Q: The target is the sulfurtransferase TusB: MTLHIITRSDTQSQSIHHCLSFIGENDILLFIEDGTYCILNNALSKQMHDKNIQCYYLQADLVARGLTTTNNTKVVDYRAFVTLTENHHPSQTWG
The starting binder is a nanobody, numbered sequentially: QVQLVESGGGLVQAGDSLTLSCAASGRTSRITIVGWFRQHPGKEREFVASISLGLDETYYADSVKGRFTISRDDVKNMVYLQMNSLKPEDTAVYYCAADIHRLETPRAENYNYWGQGTQVTVSS

Here is the predicted structure of the unmutated complex.
């Protein structure tokens, strides 16, 4: 089980698409920093849902960018982010 | 390591209430989810309820929704299962389980830490 951390938006980089090609069904996907802009891409959201990928967004980075969430969005605070990174080593960062 | 100890099981009558407790010790700051499972004689463990500490969300099996409530006390490192309106079919060994990797899962095989179990018997 691997934690995949996305730090750049889908318009800045192909890294999210590369991550989705390698990600396993038991892996966790976490969007932080500019990666939180991926929330605006409905095609990515559909792709992640179709693959049953557990994906999460860091609350502080959503708020900092003025991004809003829906009922289907799973948001983690900084404590949960630290716990996830501490418990998954090495995690994979895509930026 | 994380250690879990259940308590609060016993014999009660149908319609009664009972509270189970799960005391966590060791490296409890790493816990991401705590779940309750139960095992009827000769059957596999089945999901009852869970509390995601990372998402601050609770989840329930359909058979217990509206009757059971999971809650936590972070200061005491305790997780509780309040069981109301108990039925004979709730008779089982109840297990507390925890994981450190996933934020949400109803699958017993995804939990790495387990308590010893506590017997709940509901007579008609």
């Amino acid at each position: 089980m691997t934690l995949h951390i996305i730090t750049r938006s889908d318009t800045q980089s192909q890294s999210i698409h590369h991550c989705l090609s390698f990600i396993g069904e038991n892996d966790i996907l976490l969007f932080i920093e500019d990666g939180t802009y991926c929330i605006l891409n409905n095609a990515l959201s559909k792709q992640m849902h179709d693959k049953n990928i557990q994906c999460y967004y860091l609350q502080a980075d959503l708020v900092a960018r003025g991004l809003t969430t829906t009922n289907n969005t799973k948001v983690v605070d900084y404590r949960a982010f630290v716990t996830l990174t501490e418990n998954h080593h090495p995690s994979q960062t895509w930026g | 390591q994380v250690q879990l100890v259940e308590s609060g099981g016993g014999l009660v009558q149908a319609g009664d209430s009972l509270t189970l407790s799960c005391a966590a010790s060791g490296r409890t700051s790493r816990i991401t989810i705590v779940g309750w499972f139960r095992q009827h004689p000769g059957k596999e463990r089945e999901f009852v309820a869970s509390i995601s500490l990372g998402l601050d969300e609770t989840y329930y099996a359909d058979s217990v929704k509206g009757r059971f409530t999971i809650s936590r006390d972070d200061v005491k490192n305790m997780v509780y299962l309040q069981m109301n309106s108990l039925k004979p079919e709730d008779t089982a060994v109840y297990y507390c389980a925890a994981d450190i990797h996933r934020l949400e899962t109803p699958r017993a095989e995804n939990y790495n830490y387990w308590g010893q179990g506590t017997q709940v018997t509901v007579s008609s």

A: The structures and outcomes here are all computational predictions, presumably reasonable guesses by a model rather than measured results.

Q: What does the binder mutation E104L do in the first round?

A: It ranks far lower than the start. In CDR3, Glu104 forms a salt bridge with the target's Lys74 and hydrogen bonds with its Tyr56 and, through the backbone, Gln54. Leucine has no charge or polar tip, which may be why the model finds no reliable pose.

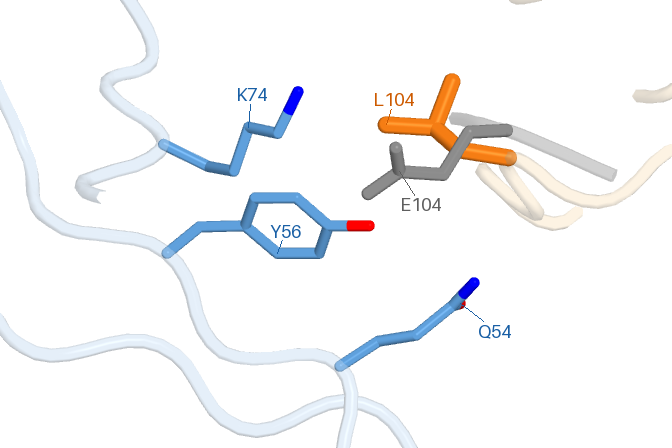
E104L overlaid on the earlier pose by Gln54, Tyr56 and Lys74, with the old side chain gray, the new orange and target residues blue. These views use one predicted model apiece and draw its polar contacts as dashes; the text counts only contacts that most of the models share.

Q: And L55Y with R102N?

A: The pair scores far below the start. Leu55, in CDR2, rests against the target's Tyr56 and Lys74, while Arg102, in CDR3, lies on its Met1 and hydrogen-bonds to Asn26. The variant cannot be placed with confidence, and either mutation could be responsible.

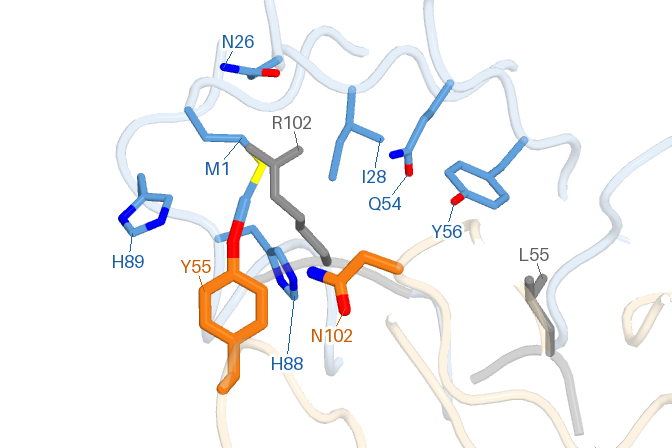
R102N and L55Y near the target's Met1, Asn26 and Tyr56.

Q: What about L55P and R102Q?

A: Binding is predicted to diminish sharply, with no dependable pose. Proline could distort CDR2, and glutamine lacks arginine's charge and reach, but their effects are not separated.

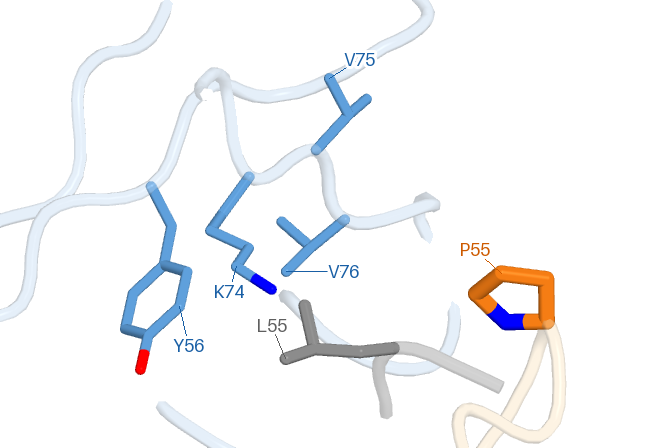
L55P overlaid on the earlier pose beside the target's Tyr56 and Lys74.

Q: How does H101L fare?

A: It is far inferior by the score. The binder's His101 nestles against the target's Met1, Asn87 and His88 and hydrogen-bonds to the Asn87 backbone. Leucine's side chain cannot make that bond, a plausible reason the pose becomes uncertain.

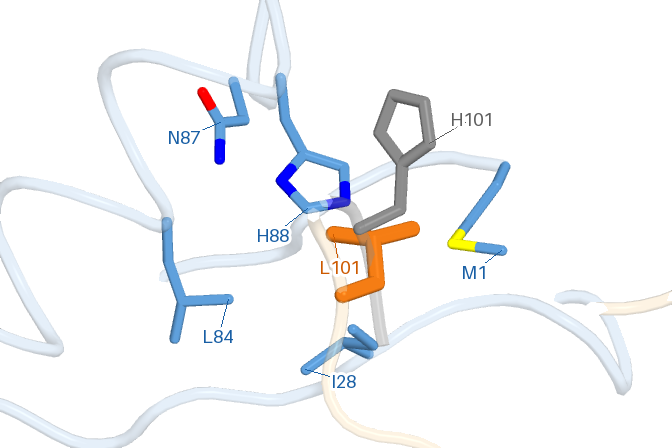
H101L overlaid on the earlier pose near the target's Met1, Asn87 and His88.

Q: Suppose L55Y is paired with L103M?

A: That ranks far lower than the start, without a trustworthy pose. Leu103, in CDR3, sits on the target's Tyr56 and Leu84, so both mutations alter nonpolar packing around Tyr56. Either tyrosine's bulk or methionine's flexibility might disturb it.

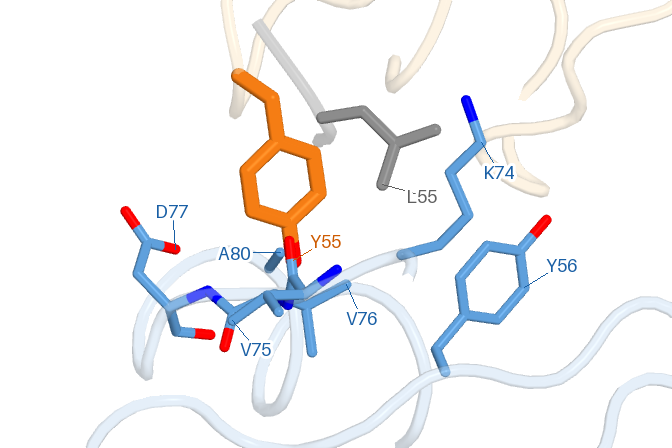
L55Y overlaid on the earlier pose by the target's Tyr56, Lys74 and Val76.

Q: What happens with G54M?

A: It scores above the start and becomes the best design so far. Gly54, in CDR2, only grazes the target's Val76 and Ala80. Methionine reaches the helix bearing Ala80 and Thr83 and packs against both, probably filling space that glycine leaves empty. The binder's Glu57 also settles against the target's Lys74.

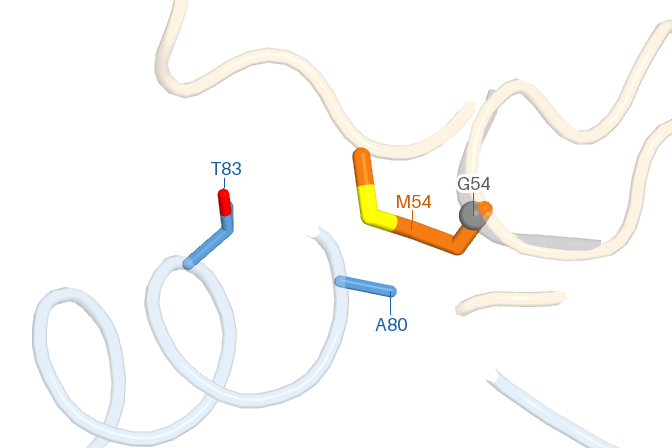
G54M beside the target's Ala80 and Thr83.

Q: With Met54 carried forward, what does E104F do?

A: The variant is far less likely to bind, by the model, and its placement is unclear. Like leucine, phenylalanine cannot pair with the target's Lys74 or hydrogen-bond to its Tyr56.

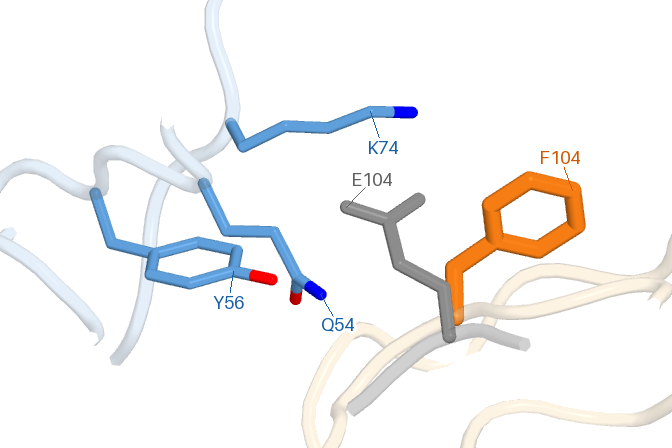
E104F near the target's Gln54, Tyr56 and Lys74.

Q: And L103I together with N110D?

A: This ranks higher than the best design so far, and both mutations carry forward. Ile103 keeps leucine's contacts with the target's Tyr56 and Leu84 and adds Ile28, suggesting that its branching suits this hydrophobic patch. The binder's Met54 now reaches Leu84, and Glu104 packs against Lys74 as Glu57 stops doing so. Position 110, in CDR3, has no lasting target contact either way, though its contribution cannot be excluded.

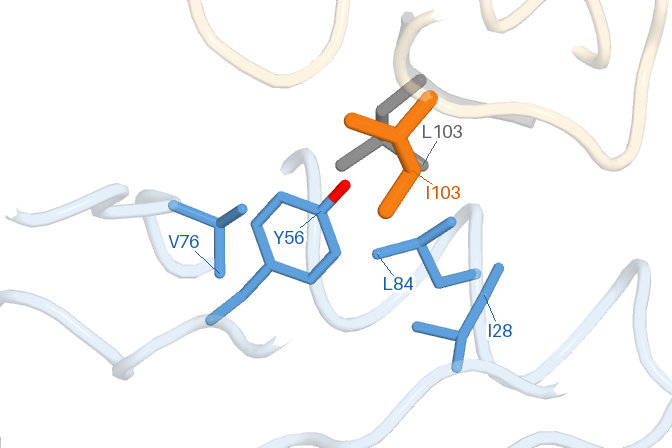
L103I among the target's Ile28, Tyr56, Val76 and Leu84.

Q: What comes of L55Y with Y59D?

A: It scores far below the best design so far. Tyr55 keeps leucine's target partners, Tyr56 and Lys74, but CDR2's Tyr59, which brushes Lys74, becomes an aspartate without consistent contact. The binder's Glu57 loses its salt bridge to Lys74, and Arg30, in CDR1, no longer packs against the target's Asn87. Those losses may explain the drop, but cannot be assigned to either mutation.

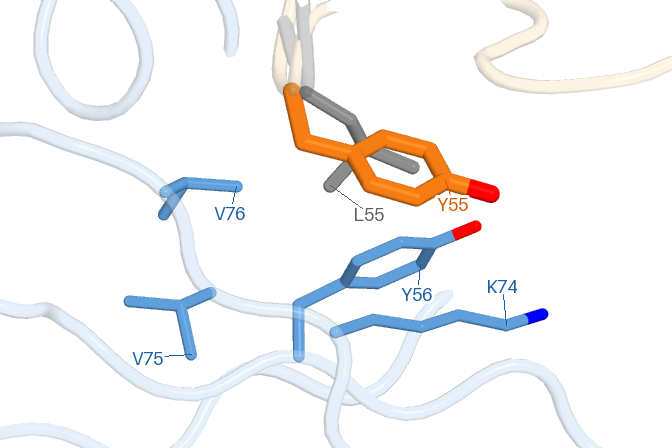
L55Y beside the target's Tyr56 and Lys74.

Q: How about S29D and E104R?

A: They are predicted to diminish binding greatly, and no convincing pose emerges. Ser29, in CDR1, merely skims the target's Thr83. Arg104 would put a positive charge beside the target's Lys74, so repulsion is a likely cause, although Asp29 may contribute.

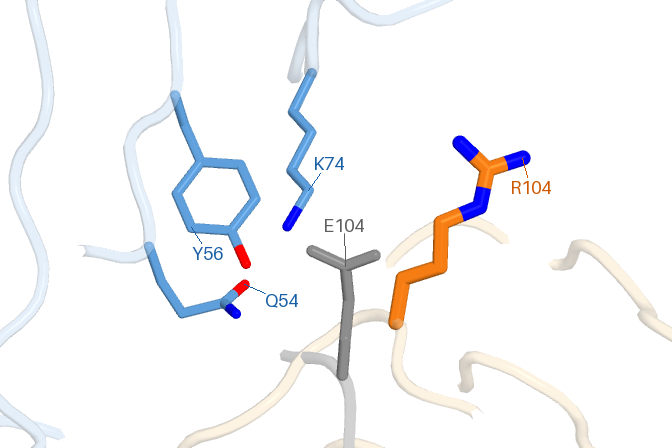
E104R near the target's Gln54, Tyr56 and Lys74.

Q: What of M54L plus E104Y?

A: The combination ranks far lower, its pose unresolved. Leucine may fit the target's Ala80, Thr83 and Leu84 differently from methionine. However, tyrosine forfeits the salt bridge to Lys74, which could suffice given the earlier results at binder position 104.

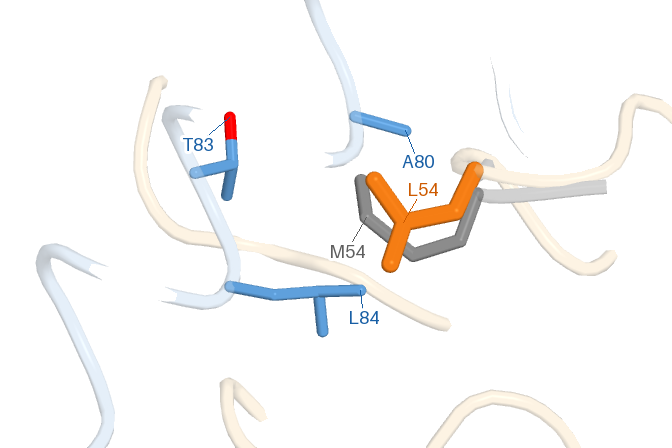
M54L overlaid on the earlier pose by the target's Ala80, Thr83 and Leu84.

Q: What does I100Y do?

A: It is inferior by the score. Ile100, in CDR3, hydrogen-bonds to the target's Asn87 through its backbone, as does tyrosine. Yet the binder's Arg30 loses its packing on Asn87, and Glu104 loses its backbone bond to Gln54 and packing on Lys74. The bulky ring may shift the loops.

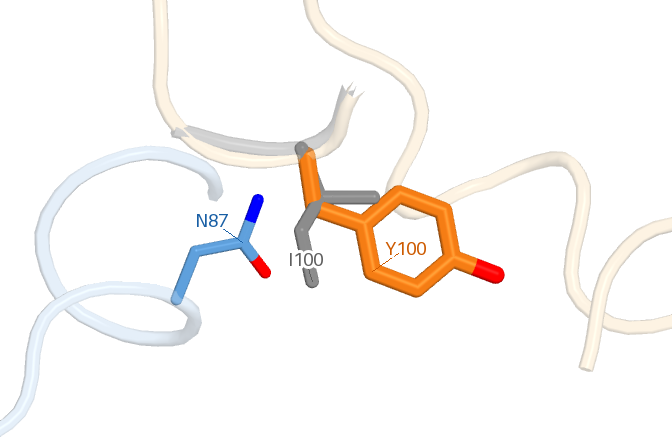
I100Y beside the target's Asn87.

Q: And I100T with R102T?

A: By the model, this variant is much less likely to bind, and it has no reliable placement. Thr100 could still offer its backbone to the target's Asn87, whereas Thr102 may be too short to cover Met1 and Asn26 as arginine does. This round alone cannot distinguish their effects.

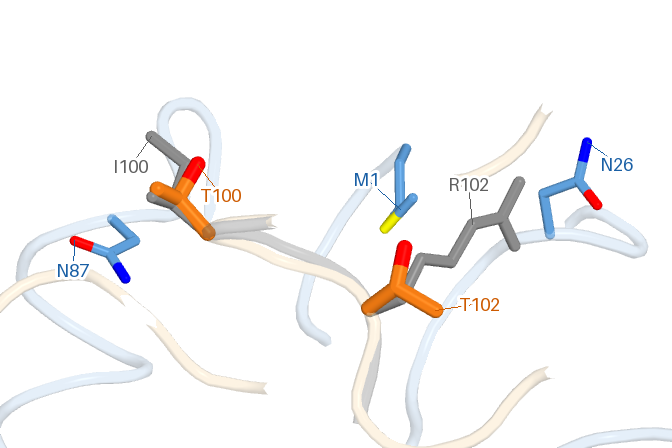
R102T and I100T overlaid on the earlier pose near the target's Met1, Asn26 and Asn87.

Q: What if I100M accompanies I103M?

A: The result scores far below the best design so far. Met100 retains the backbone bond to the target's Asn87, but Met103 misses Ile28 while still touching Tyr56 and Leu84. The binder's Arg30 gains contact with Glu86, yet His101 and Glu104 lose their backbone bonds to His88 and Gln54, respectively. Together, the flexible methionines may seat CDR3 less snugly.

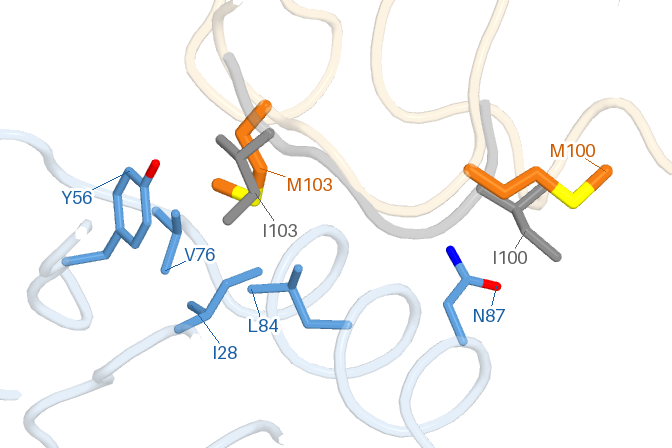
I103M and I100M near the target's Ile28, Tyr56, Leu84 and Asn87.

Q: How do I100V and H101Y fare?

A: They rank lower. Val100 preserves the backbone bond to the target's Asn87. Tyr101 packs against Met1, Asn87 and His88, but lacks histidine's hydrogen bonds to the latter residues. The binder's Glu104 also loses its Gln54 bond and Lys74 packing. A ring may preserve packing without replacing histidine's bonding, though valine's share is unknown.

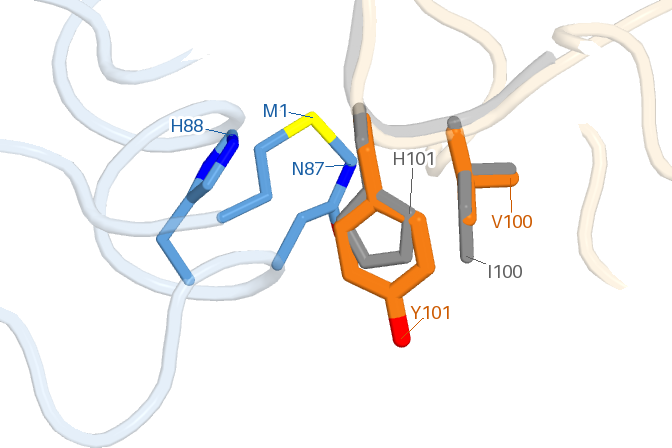
H101Y and I100V by the target's Met1, Asn87 and His88.

Q: What about I100T alone?

A: It scores about level with the best design so far and is not kept. The backbone bond to the target's Asn87 survives, although the binder's His101 stops packing against that residue. Threonine branches like isoleucine, which may be enough here. This points to R102T as the likelier problem in their earlier pairing.

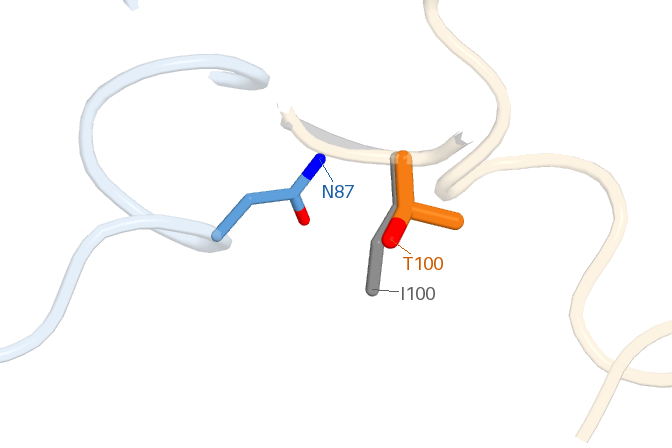
I100T beside the target's Asn87.

Q: And H101N?

A: The model predicts greatly diminished binding and gives no firm pose. Asparagine can hydrogen-bond but lacks the ring that lies against the target's Met1, Asn87 and His88. With the leucine and tyrosine results, this suggests the site needs both histidine's shape and its polar atoms.

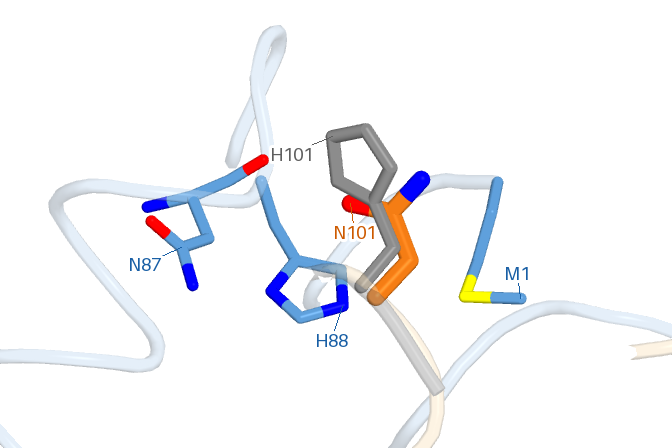
H101N near the target's Met1, Asn87 and His88.

Q: What does R102Q do by itself?

A: It ranks far lower, leaving the pose in doubt. Arginine lies along the target's Met1 and Asn26, and shorter, neutral glutamine apparently cannot substitute. This mutation could also account for the drop when it accompanied L55P.

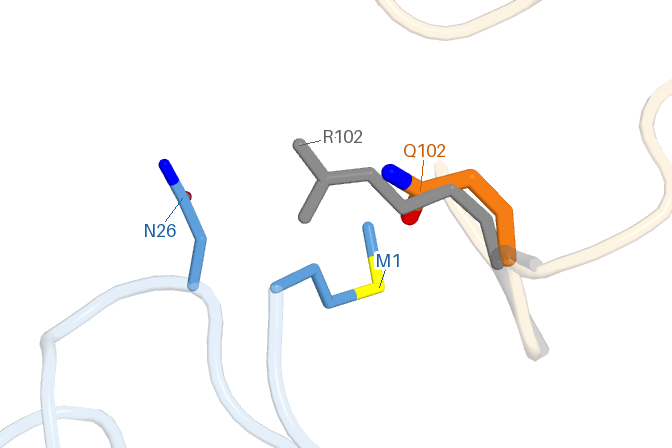
R102Q overlaid on the earlier pose by the target's Met1 and Asn26.

Q: And R102Y?

A: It is far inferior by the score, again without a credible pose. Tyrosine is large, so size alone seems insufficient beside the target's Met1 and Asn26. Arginine's flexible reach or its charge may matter, but the contacts do not say which.

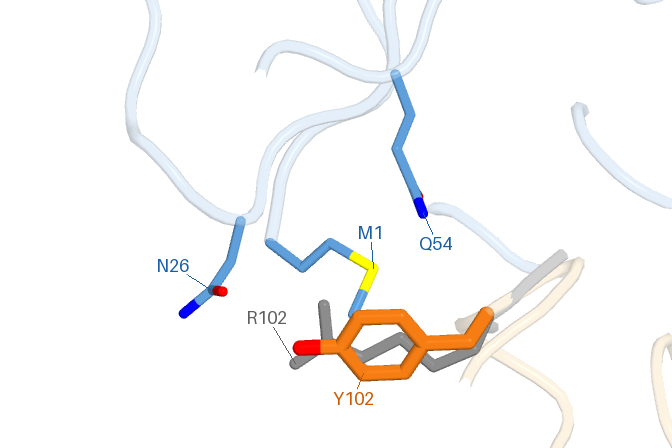
R102Y near the target's Met1, Asn26 and Gln54.

Q: Which design is best overall?

A: The one carrying G54M, L103I and N110D ranks far higher than the start, with a moderately confident predicted interface: QVQLVESGGGLVQAGDSLTLSCAASGRTSRITIVGWFRQHPGKEREFVASISLMLDETYYADSVKGRFTISRDDVKNMVYLQMNSLKPEDTAVYYCAADIHRIETPRAEDYNYWGQGTQVTVSS

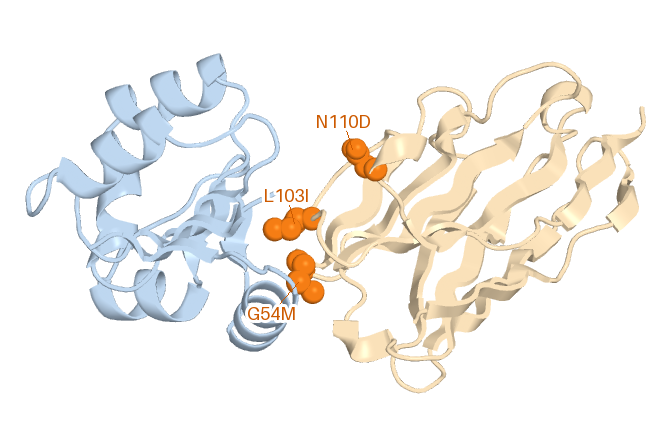
The final complex, with the target pale blue, the binder pale orange and side chains that differ from the start as orange spheres.

Q: What does this target want from a binder?

A: The predictions favor a CDR3 with histidine at 101 to pack and hydrogen-bond at the target's Asn87 and His88, arginine at 102 along Met1 and Asn26, and glutamate at 104 for Lys74 and Tyr56. Every variant replacing these ranks lower.

They also favor hydrophobic side chains at binder positions 54 and 103: methionine against the target's Ala80, Thr83 and Leu84, and isoleucine against Ile28, Tyr56 and Leu84, though Ile103 is seen only alongside Asp110. The binder's Arg30 holds the target's Asn87, Leu55 covers Tyr56 and Lys74, and Glu57 pairs with Lys74. Binder position 100 bonds through its backbone and accepts isoleucine or threonine.

The predictions argue against tyrosine at 100 and against removing or reversing the charge at 104. Tyrosine or proline at 55 and methionine at 103 also look unpromising, but appear only in combinations.